# Designing a nanobody against alkyl hydroperoxide reductase subunit C

The target, alkyl hydroperoxide reductase subunit C, possibly one domain of it: MRSVFIIDPNKKVRLTITYPASTGRNFAEVLRVLDSLQLTDEHKLATPVNWQDGDDCIIVPAVSNEEAKTLFPEGWDEQKPYLRLVKQPKRS

The starting nanobody, numbered sequentially like the target: EVQLVESGGGLVQAGESLRLSCAASGSSISDYLVGWYRQPPGKQREGVAAIWPRGGTRYAESVKGRFAISKANAKNTVYLQMNSLRPEDTAVYYCKVVDYYIGYWGQGTQVTVSS

Predicted complex (target, then binder):
């Protein structure tokens, strides 16, 4: 068994992936998760399934539609009440 | 979890300024999206200003240039500086800390602006 850990600057484990010994690690997946964590920590968005850097992001459930009008004035694509998509914000 | 206490509200005349404070306990605000919201009499709660963990800010169009959100991480406190107040700014003002599933709200502080 082999494991990959992503540990943030506050010494918190953010991801653990455990592989069978016969399966090589996927560095692209580790980097993809790092992109997601940096984006979501900065913007308090979430990334949907199969997200790649540059794809749309999800407005988190804790943010109501009324609150989102101020946070996302350009609007969002509401596919379902719990699935609201915005364009990925630019990195600073 | 996170508890929030707003203060600084009151009765003022149009054109005057107020500074609201939102003191947090239970967790550090440095890792959260923090916002100010207001509920005018007889209306739905609306967003006023927000500040992100890295210091980015957003404002409702109705308050841009007049209100400023800021935070002091060492005091675990978020501020709303409200300048050039108008009667339309009359509302109960709430601060909110956003976690993924849960928003933590304060109890609110009344701001009344008379003409």
């Amino acid at each position: 068994m082999r494991s990959v850990f992503i540990i943030d600057p506050n010494k918190k484990v953010r991801l653990t992936i455990t592989y069978p010994a016969s399966t090589g690690r996927n560095f692209a997946e580790v980097l993809r998760v790092l992109d997601s964590l940096q984006l979501t920590d900065e913007h308090k968005l979430a990334t949907p399934v199969n997200w790649q850097d540059g794809d749309d992001c999800i407005i988190v459930p804790a943010v109501s539609n009324e609150e989102a009008k101020t946070l996302f004035p350009e609007g969002w694509d509401e596919q379902k009440p719990y699935l609201r998509l915005v364009k990925q914000p630019k990195r600073s | 979890e996170v508890q929030l206490v707003e203060s600084g509200g009151g009765l003022v005349q149009a054109g005057e300024s107020l500074r609201l404070s939102c003191a947090a306990s239970g967790s550090s605000i440095s890792d959260y999206l923090v916002g100010w919201y207001r509920q005018p009499p007889g209306k739905q709660r609306e967003g006023v200003a927000a500040i992100w963990p890295r210091g980015g800010t957003r404002y409702a169009e109705s308050v841009k240039g007049r209100f400023a959100i800021s935070k002091a991480n060492a005091k675990n406190t978020v501020y709303l500086q409200m300048n050039s107040l108008r009667p339309e700014d009359t509302a109960v003002y709430y601060c909110k800390v956003v976690d993924y599933y849960i928003g933590y709200w304060g109890q609110g502080t009344q701001v009344t602006v008379s003409s």

Every structure and binding effect here comes from computation, not measurement.

## CDR1 and the neighboring loops

The binder is first modified through p.Tyr32Met, and its predicted affinity rises. In CDR1, Met32 only grazes target Lys44, as the tyrosine did, so the local contacts don't explain the gain. Elsewhere, binder Asp99 forms a salt bridge with Lys44, while binder Pro53 leaves that lysine and binder Tyr100 leaves target Ala46 and Val60. The benefit may be indirect. This variant becomes the parent sequence.

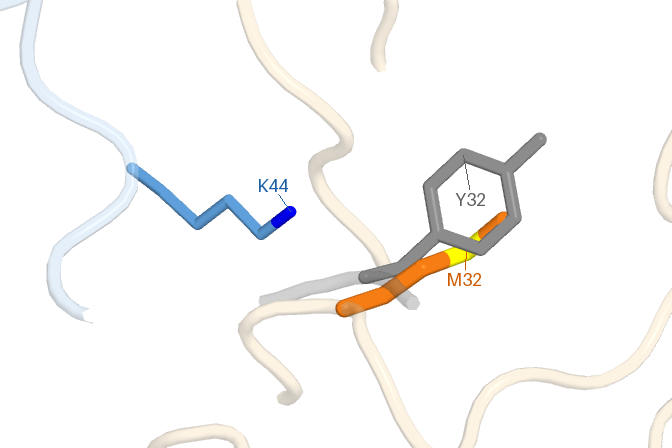
The p.Tyr32Met change beside target Lys44, with the old side chain gray, the new one orange and target residues blue. The close-ups each come from a single predicted structure, whose polar contacts are dashed; the discussion ignores those that don't recur across predictions.

The next variant carries p.Arg54Asn + p.Asp99Trp + p.Tyr100Glu, and the predicted verdict is strongly destabilizing for binding. In CDR2, Asn54 still rests against target Glu42 but lacks arginine's salt bridge to it. In CDR3, Trp99 gives up the bridge to target Lys44, and Glu100 leaves target Thr40 and Asp41 to pair with target Lys12. Two lost charge pairs probably outweigh the new one. The parent sequence stays.

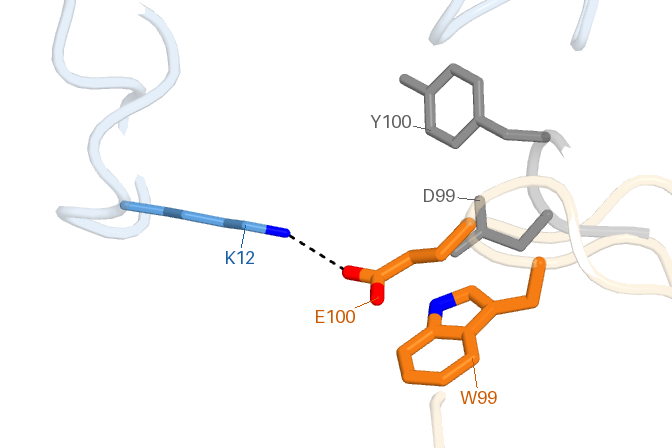
The p.Tyr100Glu and p.Asp99Trp changes with target Lys12, the old binder laid onto the new pose.

The model says p.Asp31Val + p.Leu33Trp + p.Arg58Val greatly weakens the interface. It finds no reliable pose, so only the old contacts offer clues. CDR1's Asp31 hydrogen-bonds to target Lys44 through its backbone, and Leu33 fits against target Lys44 and Leu71, where tryptophan may be too bulky. Valine cannot reproduce CDR2 Arg58's hydrogen bond to the Leu71 backbone or its salt bridge with target Glu74.

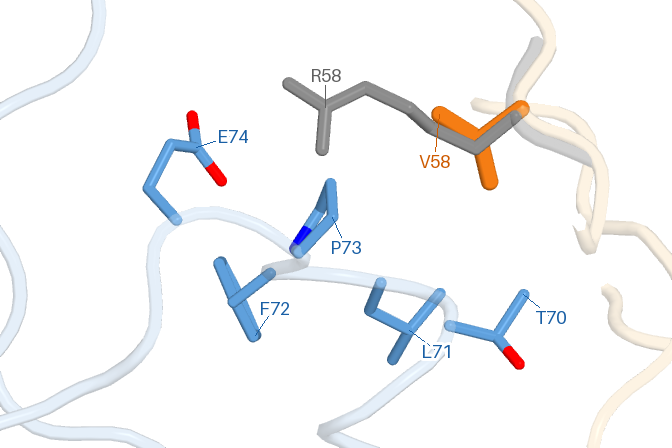
The p.Arg58Val change laid onto the earlier design's pose, with target Thr70 through Glu74.

The predicted outcome for p.Leu33Gly + p.Arg58Lys + p.Tyr100Asn, compared with the parent sequence, is a large loss. Again the binder cannot be placed with confidence. Glycine removes the side chain that covers target Lys44 and Leu71, lysine keeps only part of arginine's hydrogen-bonding capacity, and asparagine lacks the ring that lies on target Thr40 and Asp41. Any of these could contribute.

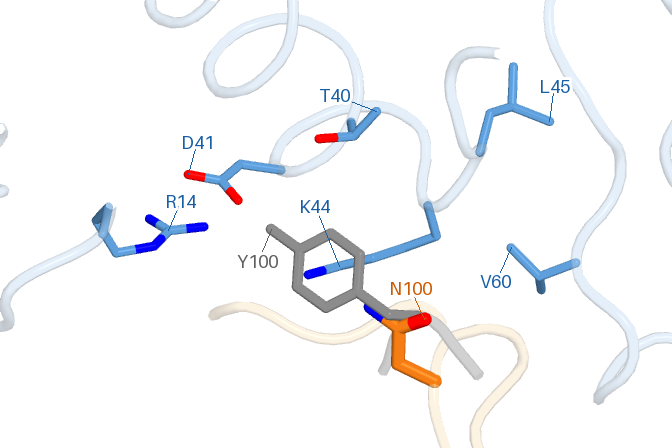
The p.Tyr100Asn change laid onto the earlier design's pose, with target residues including Thr40 and Asp41.

## Around target Asp41, Glu42 and His43

With p.Arg54His + p.Ile102Phe, predicted affinity holds about steady. His54 gives up the salt bridge to target Glu42 and the contacts with target Ser92, but stays against Glu42 and hydrogen-bonds to target His43, which looks like an even trade. In CDR3, position 102 only brushes target Ala62 with either side chain. Neither change is kept.

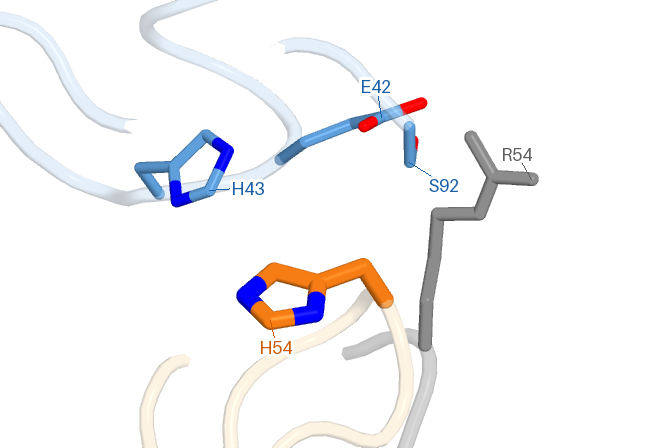
The p.Arg54His change with target Glu42, His43 and Ser92.

For p.Pro53Leu + p.Lys96Arg + p.Tyr101Arg, the computed verdict is heavily destabilizing, with no dependable pose. In the parent sequence, Pro53 leans on target Glu42 and may stiffen CDR2. CDR3's Lys96 pairs with target Glu67 and hydrogen-bonds to the target Ala62 backbone. Tyr101 skims target Val60 and Ala62, a nonpolar spot that seems a poor home for arginine's charge.

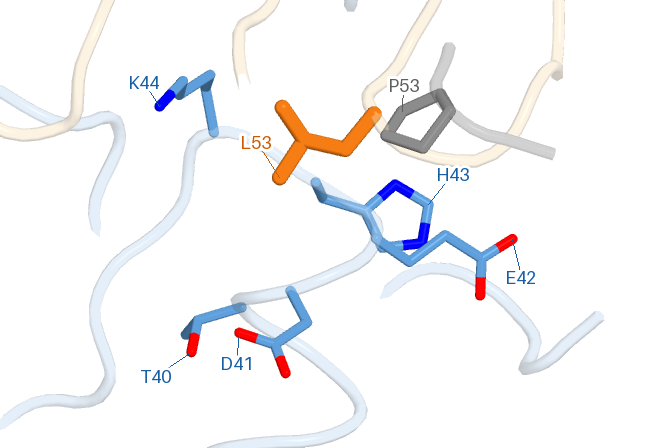
The p.Pro53Leu change with target Thr40 through Lys44.

According to the model, p.Arg58Leu + p.Tyr100Gln weakens the interface severely. The pose is too uncertain to read. Leucine cannot make Arg58's polar links to target Leu71 and Glu74, and glutamine, though it can hydrogen-bond, offers no flat ring to target Thr40 and Asp41. The two effects can't be separated.

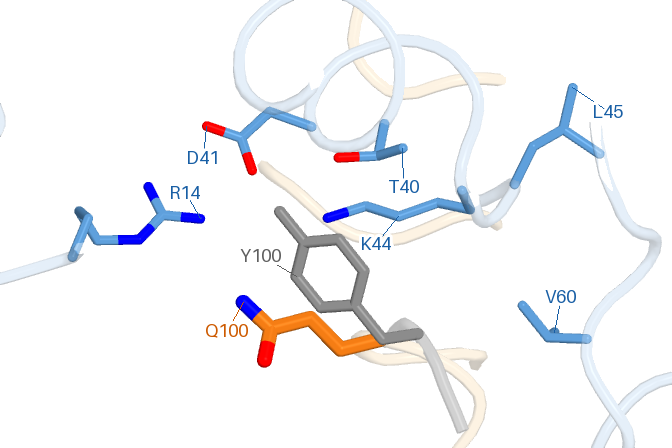
The p.Tyr100Gln change laid onto the earlier design's pose, with target residues including Thr40 and Asp41.

Against the parent sequence, p.Tyr100His + p.Tyr101Phe is a predicted gain. His100 stays on target Asp41, though without tyrosine's hydrogen bond or its contact with target Thr40. Phe101 settles onto target Ala46, Val60 and Pro61, a patch that Tyr101 hardly reached. A ring without a hydroxyl plausibly suits that hydrophobic surface, but neither change is tested alone. Both enter the parent sequence.

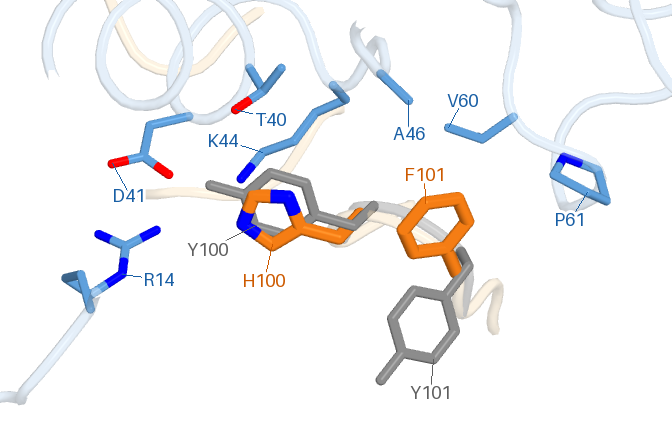
The p.Tyr100His and p.Tyr101Phe changes with target residues including Asp41, Ala46, Val60 and Pro61.

## CDR2 and the stretch around target Leu71

When the binder takes on p.Arg58Ala + p.Tyr59Trp + p.Asp99His, its predicted affinity falls steeply. No convincing pose emerges. The changes remove the charges behind two salt bridges, binder Arg58 to target Glu74 and binder Asp99 to target Lys44. They also enlarge CDR2's Tyr59, which has only a glancing contact with target Thr70.

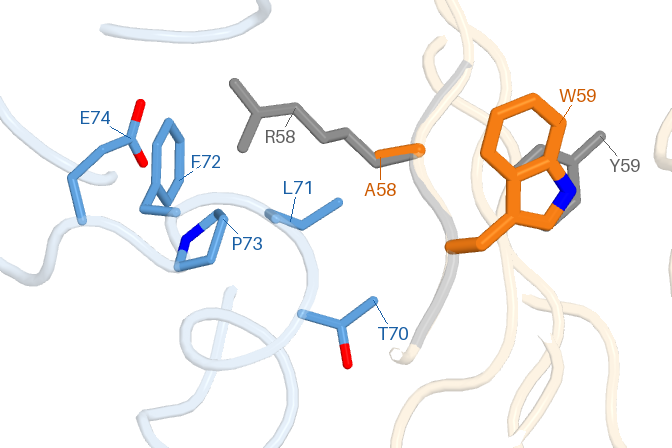
The p.Arg58Ala and p.Tyr59Trp changes laid onto the earlier design's pose, with target Thr70 through Glu74.

The variant p.Met32Trp + p.Trp52Tyr + p.Arg54Lys is judged strongly destabilizing for modelled binding. CDR2's Trp52 spans target Glu42, His43 and Leu71 and hydrogen-bonds to the His43 backbone, whereas Tyr52 only lies against His43. Lys54 keeps touching Glu42 but loses the hydrogen bond from its own backbone, and binder Arg58 lets go of target Pro73 and Glu74. Trp32 remains marginal. The thinner CDR2 contact is a likely cause.

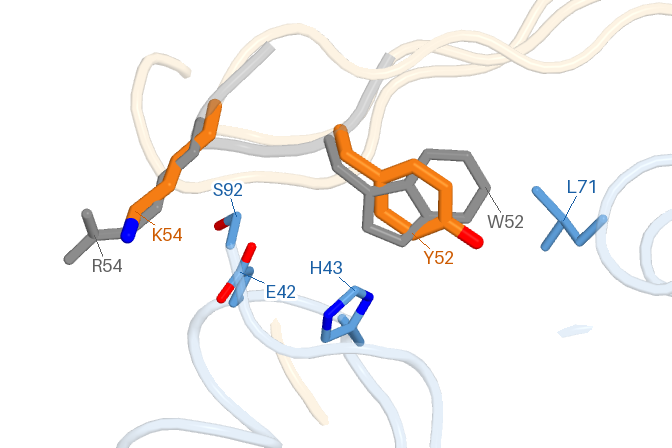
The p.Trp52Tyr and p.Arg54Lys changes with target Glu42, His43, Leu71 and Ser92.

The model says p.Arg58Lys alone leaves the interface about as strong as before. Yet Lys58 only grazes target Thr70, Leu71 and Pro73, losing both the hydrogen bond to the Leu71 backbone and the Glu74 salt bridge. Those bonds appear dispensable, which suggests that the earlier loss involving Lys58 owed more to its companion changes. The parent sequence keeps arginine.

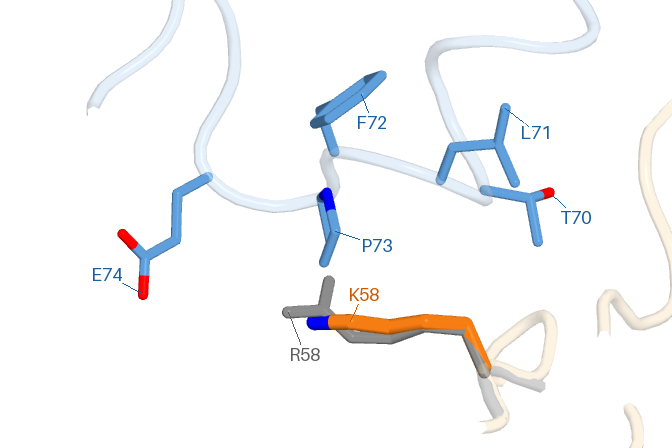
The p.Arg58Lys change with target Thr70 through Glu74.

The computed outcome for p.Trp52Phe + p.Gly56Ser + p.Ile102Leu is a gain over the parent sequence. Phe52 covers target Glu42, His43 and Leu71 without tryptophan's hydrogen bond, so nonpolar coverage may matter more here. CDR2's Ser56 just reaches Glu42, and Leu102 stays peripheral. Binder Arg58 shifts from target Pro73 and Glu74 onto target Thr70 and Leu71. No single change can be credited, and all are carried forward.

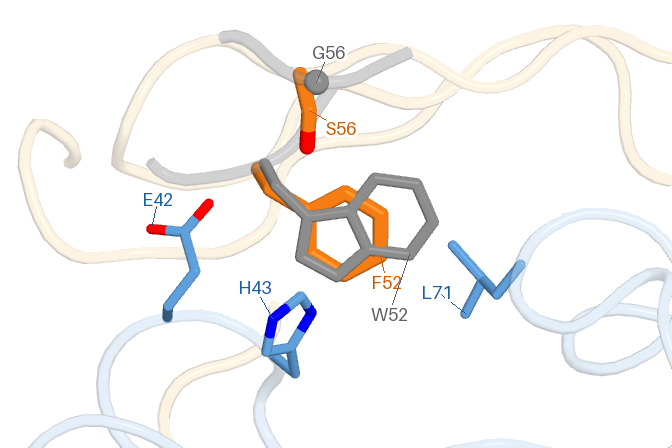
The p.Trp52Phe and p.Gly56Ser changes with target Glu42, His43 and Leu71.

## CDR3 along target Val60 to Glu67

Through p.Lys96Arg alone, the binder's predicted affinity falls. Arg96 preserves the salt bridge with target Glu67 and the hydrogen bond to the target Ala62 backbone, but no longer packs against Glu67. Charge is apparently not enough, and the slimmer lysine may simply fit better. Lys96 stays.

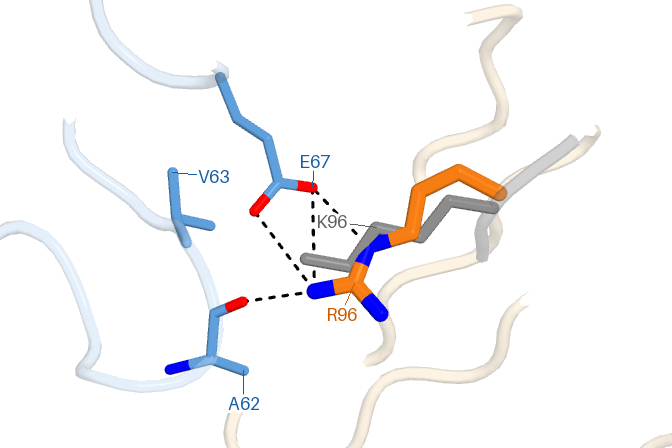
The p.Lys96Arg change with target Ala62, Val63 and Glu67.

For p.Pro53Gly + p.Ser56Gly + p.Phe101Tyr, the predicted verdict is severely destabilizing, and the pose is unresolved. Glycines may loosen CDR2 beside target Glu42, while tyrosine returns a hydroxyl to the ring that sits on target Ala46, Val60 and Pro61. Earlier parent sequences held a pose with Gly56 and Tyr101, so suspicion falls on Gly53 or the combination.

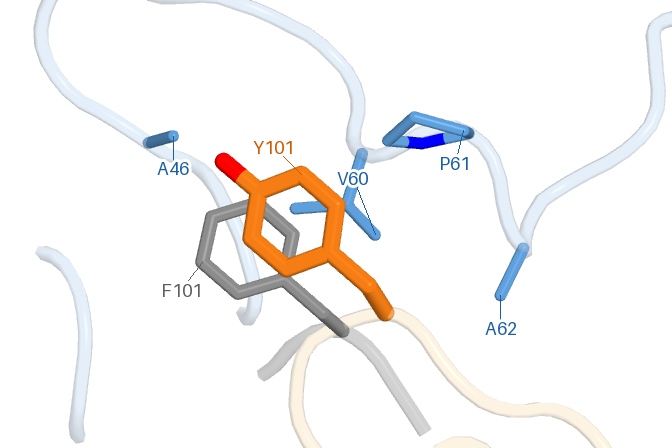
The p.Phe101Tyr change with target Ala46, Val60, Pro61 and Ala62.

## Where CDR1 and CDR2 meet target Leu71

The model says p.Leu33Gln + p.Arg54Asn + p.Arg58Ile weakens the interface sharply, leaving no trustworthy pose. Glutamine puts a polar group where Leu33 meets target Leu71. Asparagine shortens the side chain lying along target Glu42, and branched isoleucine may not follow Arg58's path over target Thr70 and Leu71. The blame can't be divided among them.

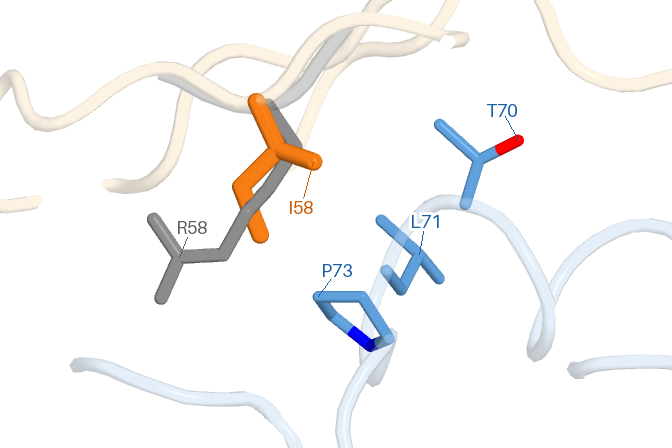
The p.Arg58Ile change laid onto the earlier design's pose, with target Thr70, Leu71 and Pro73.

Relative to the parent sequence, p.Leu33Met + p.Phe52Met + p.Ser56Gly is a large predicted loss, also without a clear pose. Binder Leu33 and Phe52 both press on target Leu71, and Ser56 has only a faint contact with target Glu42. Methionine is hydrophobic but flexible, so the shapes of the leucine and the ring may matter as much as their greasiness.

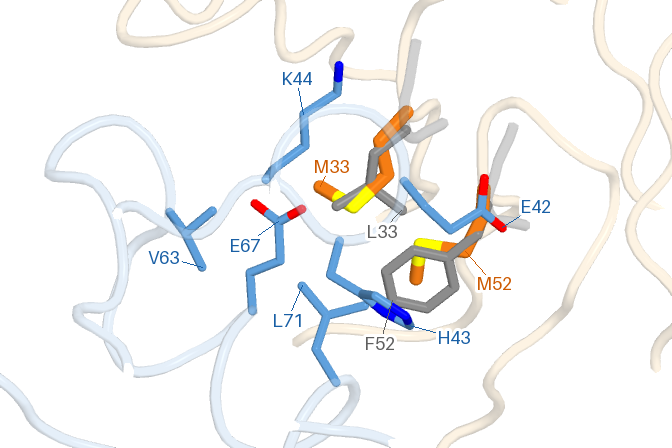
The p.Leu33Met and p.Phe52Met changes with target residues including Glu42, His43, Lys44 and Leu71.

## What this target wants from a binder

The best design carries p.Tyr32Met + p.Trp52Phe + p.Gly56Ser + p.Tyr100His + p.Tyr101Phe + p.Ile102Leu. It is predicted to bind far better than the start, with moderate confidence in the modelled interface.

Its sequence: EVQLVESGGGLVQAGESLRLSCAASGSSISDMLVGWYRQPPGKQREGVAAIFPRGSTRYAESVKGRFAISKANAKNTVYLQMNSLRPEDTAVYYCKVVDHFLGYWGQGTQVTVSS

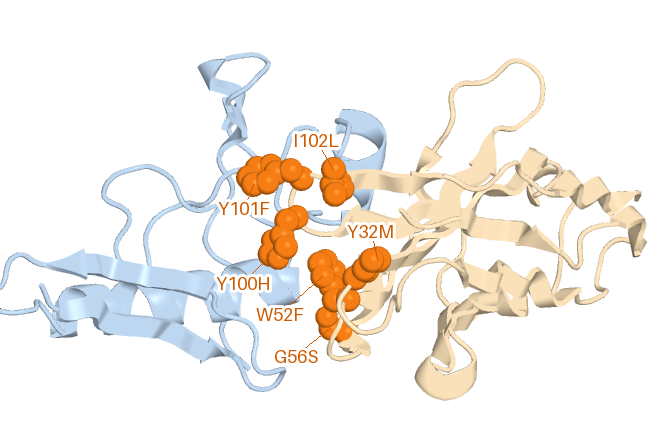
The whole final complex, with the target pale blue, the binder pale orange and side chains that differ from the start as orange spheres.

The predictions favor well-shaped hydrophobic side chains at two sites. Binder Leu33 and Phe52 share target Leu71, while binder Phe101 covers target Ala46, Val60 and Pro61, with binder Val98 on neighboring Val63. They also favor two charge pairs: binder Asp99 with target Lys44, which binder Asp31's backbone also holds, and binder Lys96 with target Glu67, which framework Tyr37 and Trp105 also contact. Binder Pro53 and Arg54 line target Glu42.

There is some apparent latitude in the binder, with histidine tolerated at 54, lysine at 58 and a ring, tyrosine or histidine, at 100. The clearest thing to avoid is arginine at 96. The predictions also disfavor replacing Leu33, Pro53 or Asp99, putting tyrosine or methionine at 52, removing the charge at 58, or losing the ring at 100, though each of those warnings rests on variants with several changes.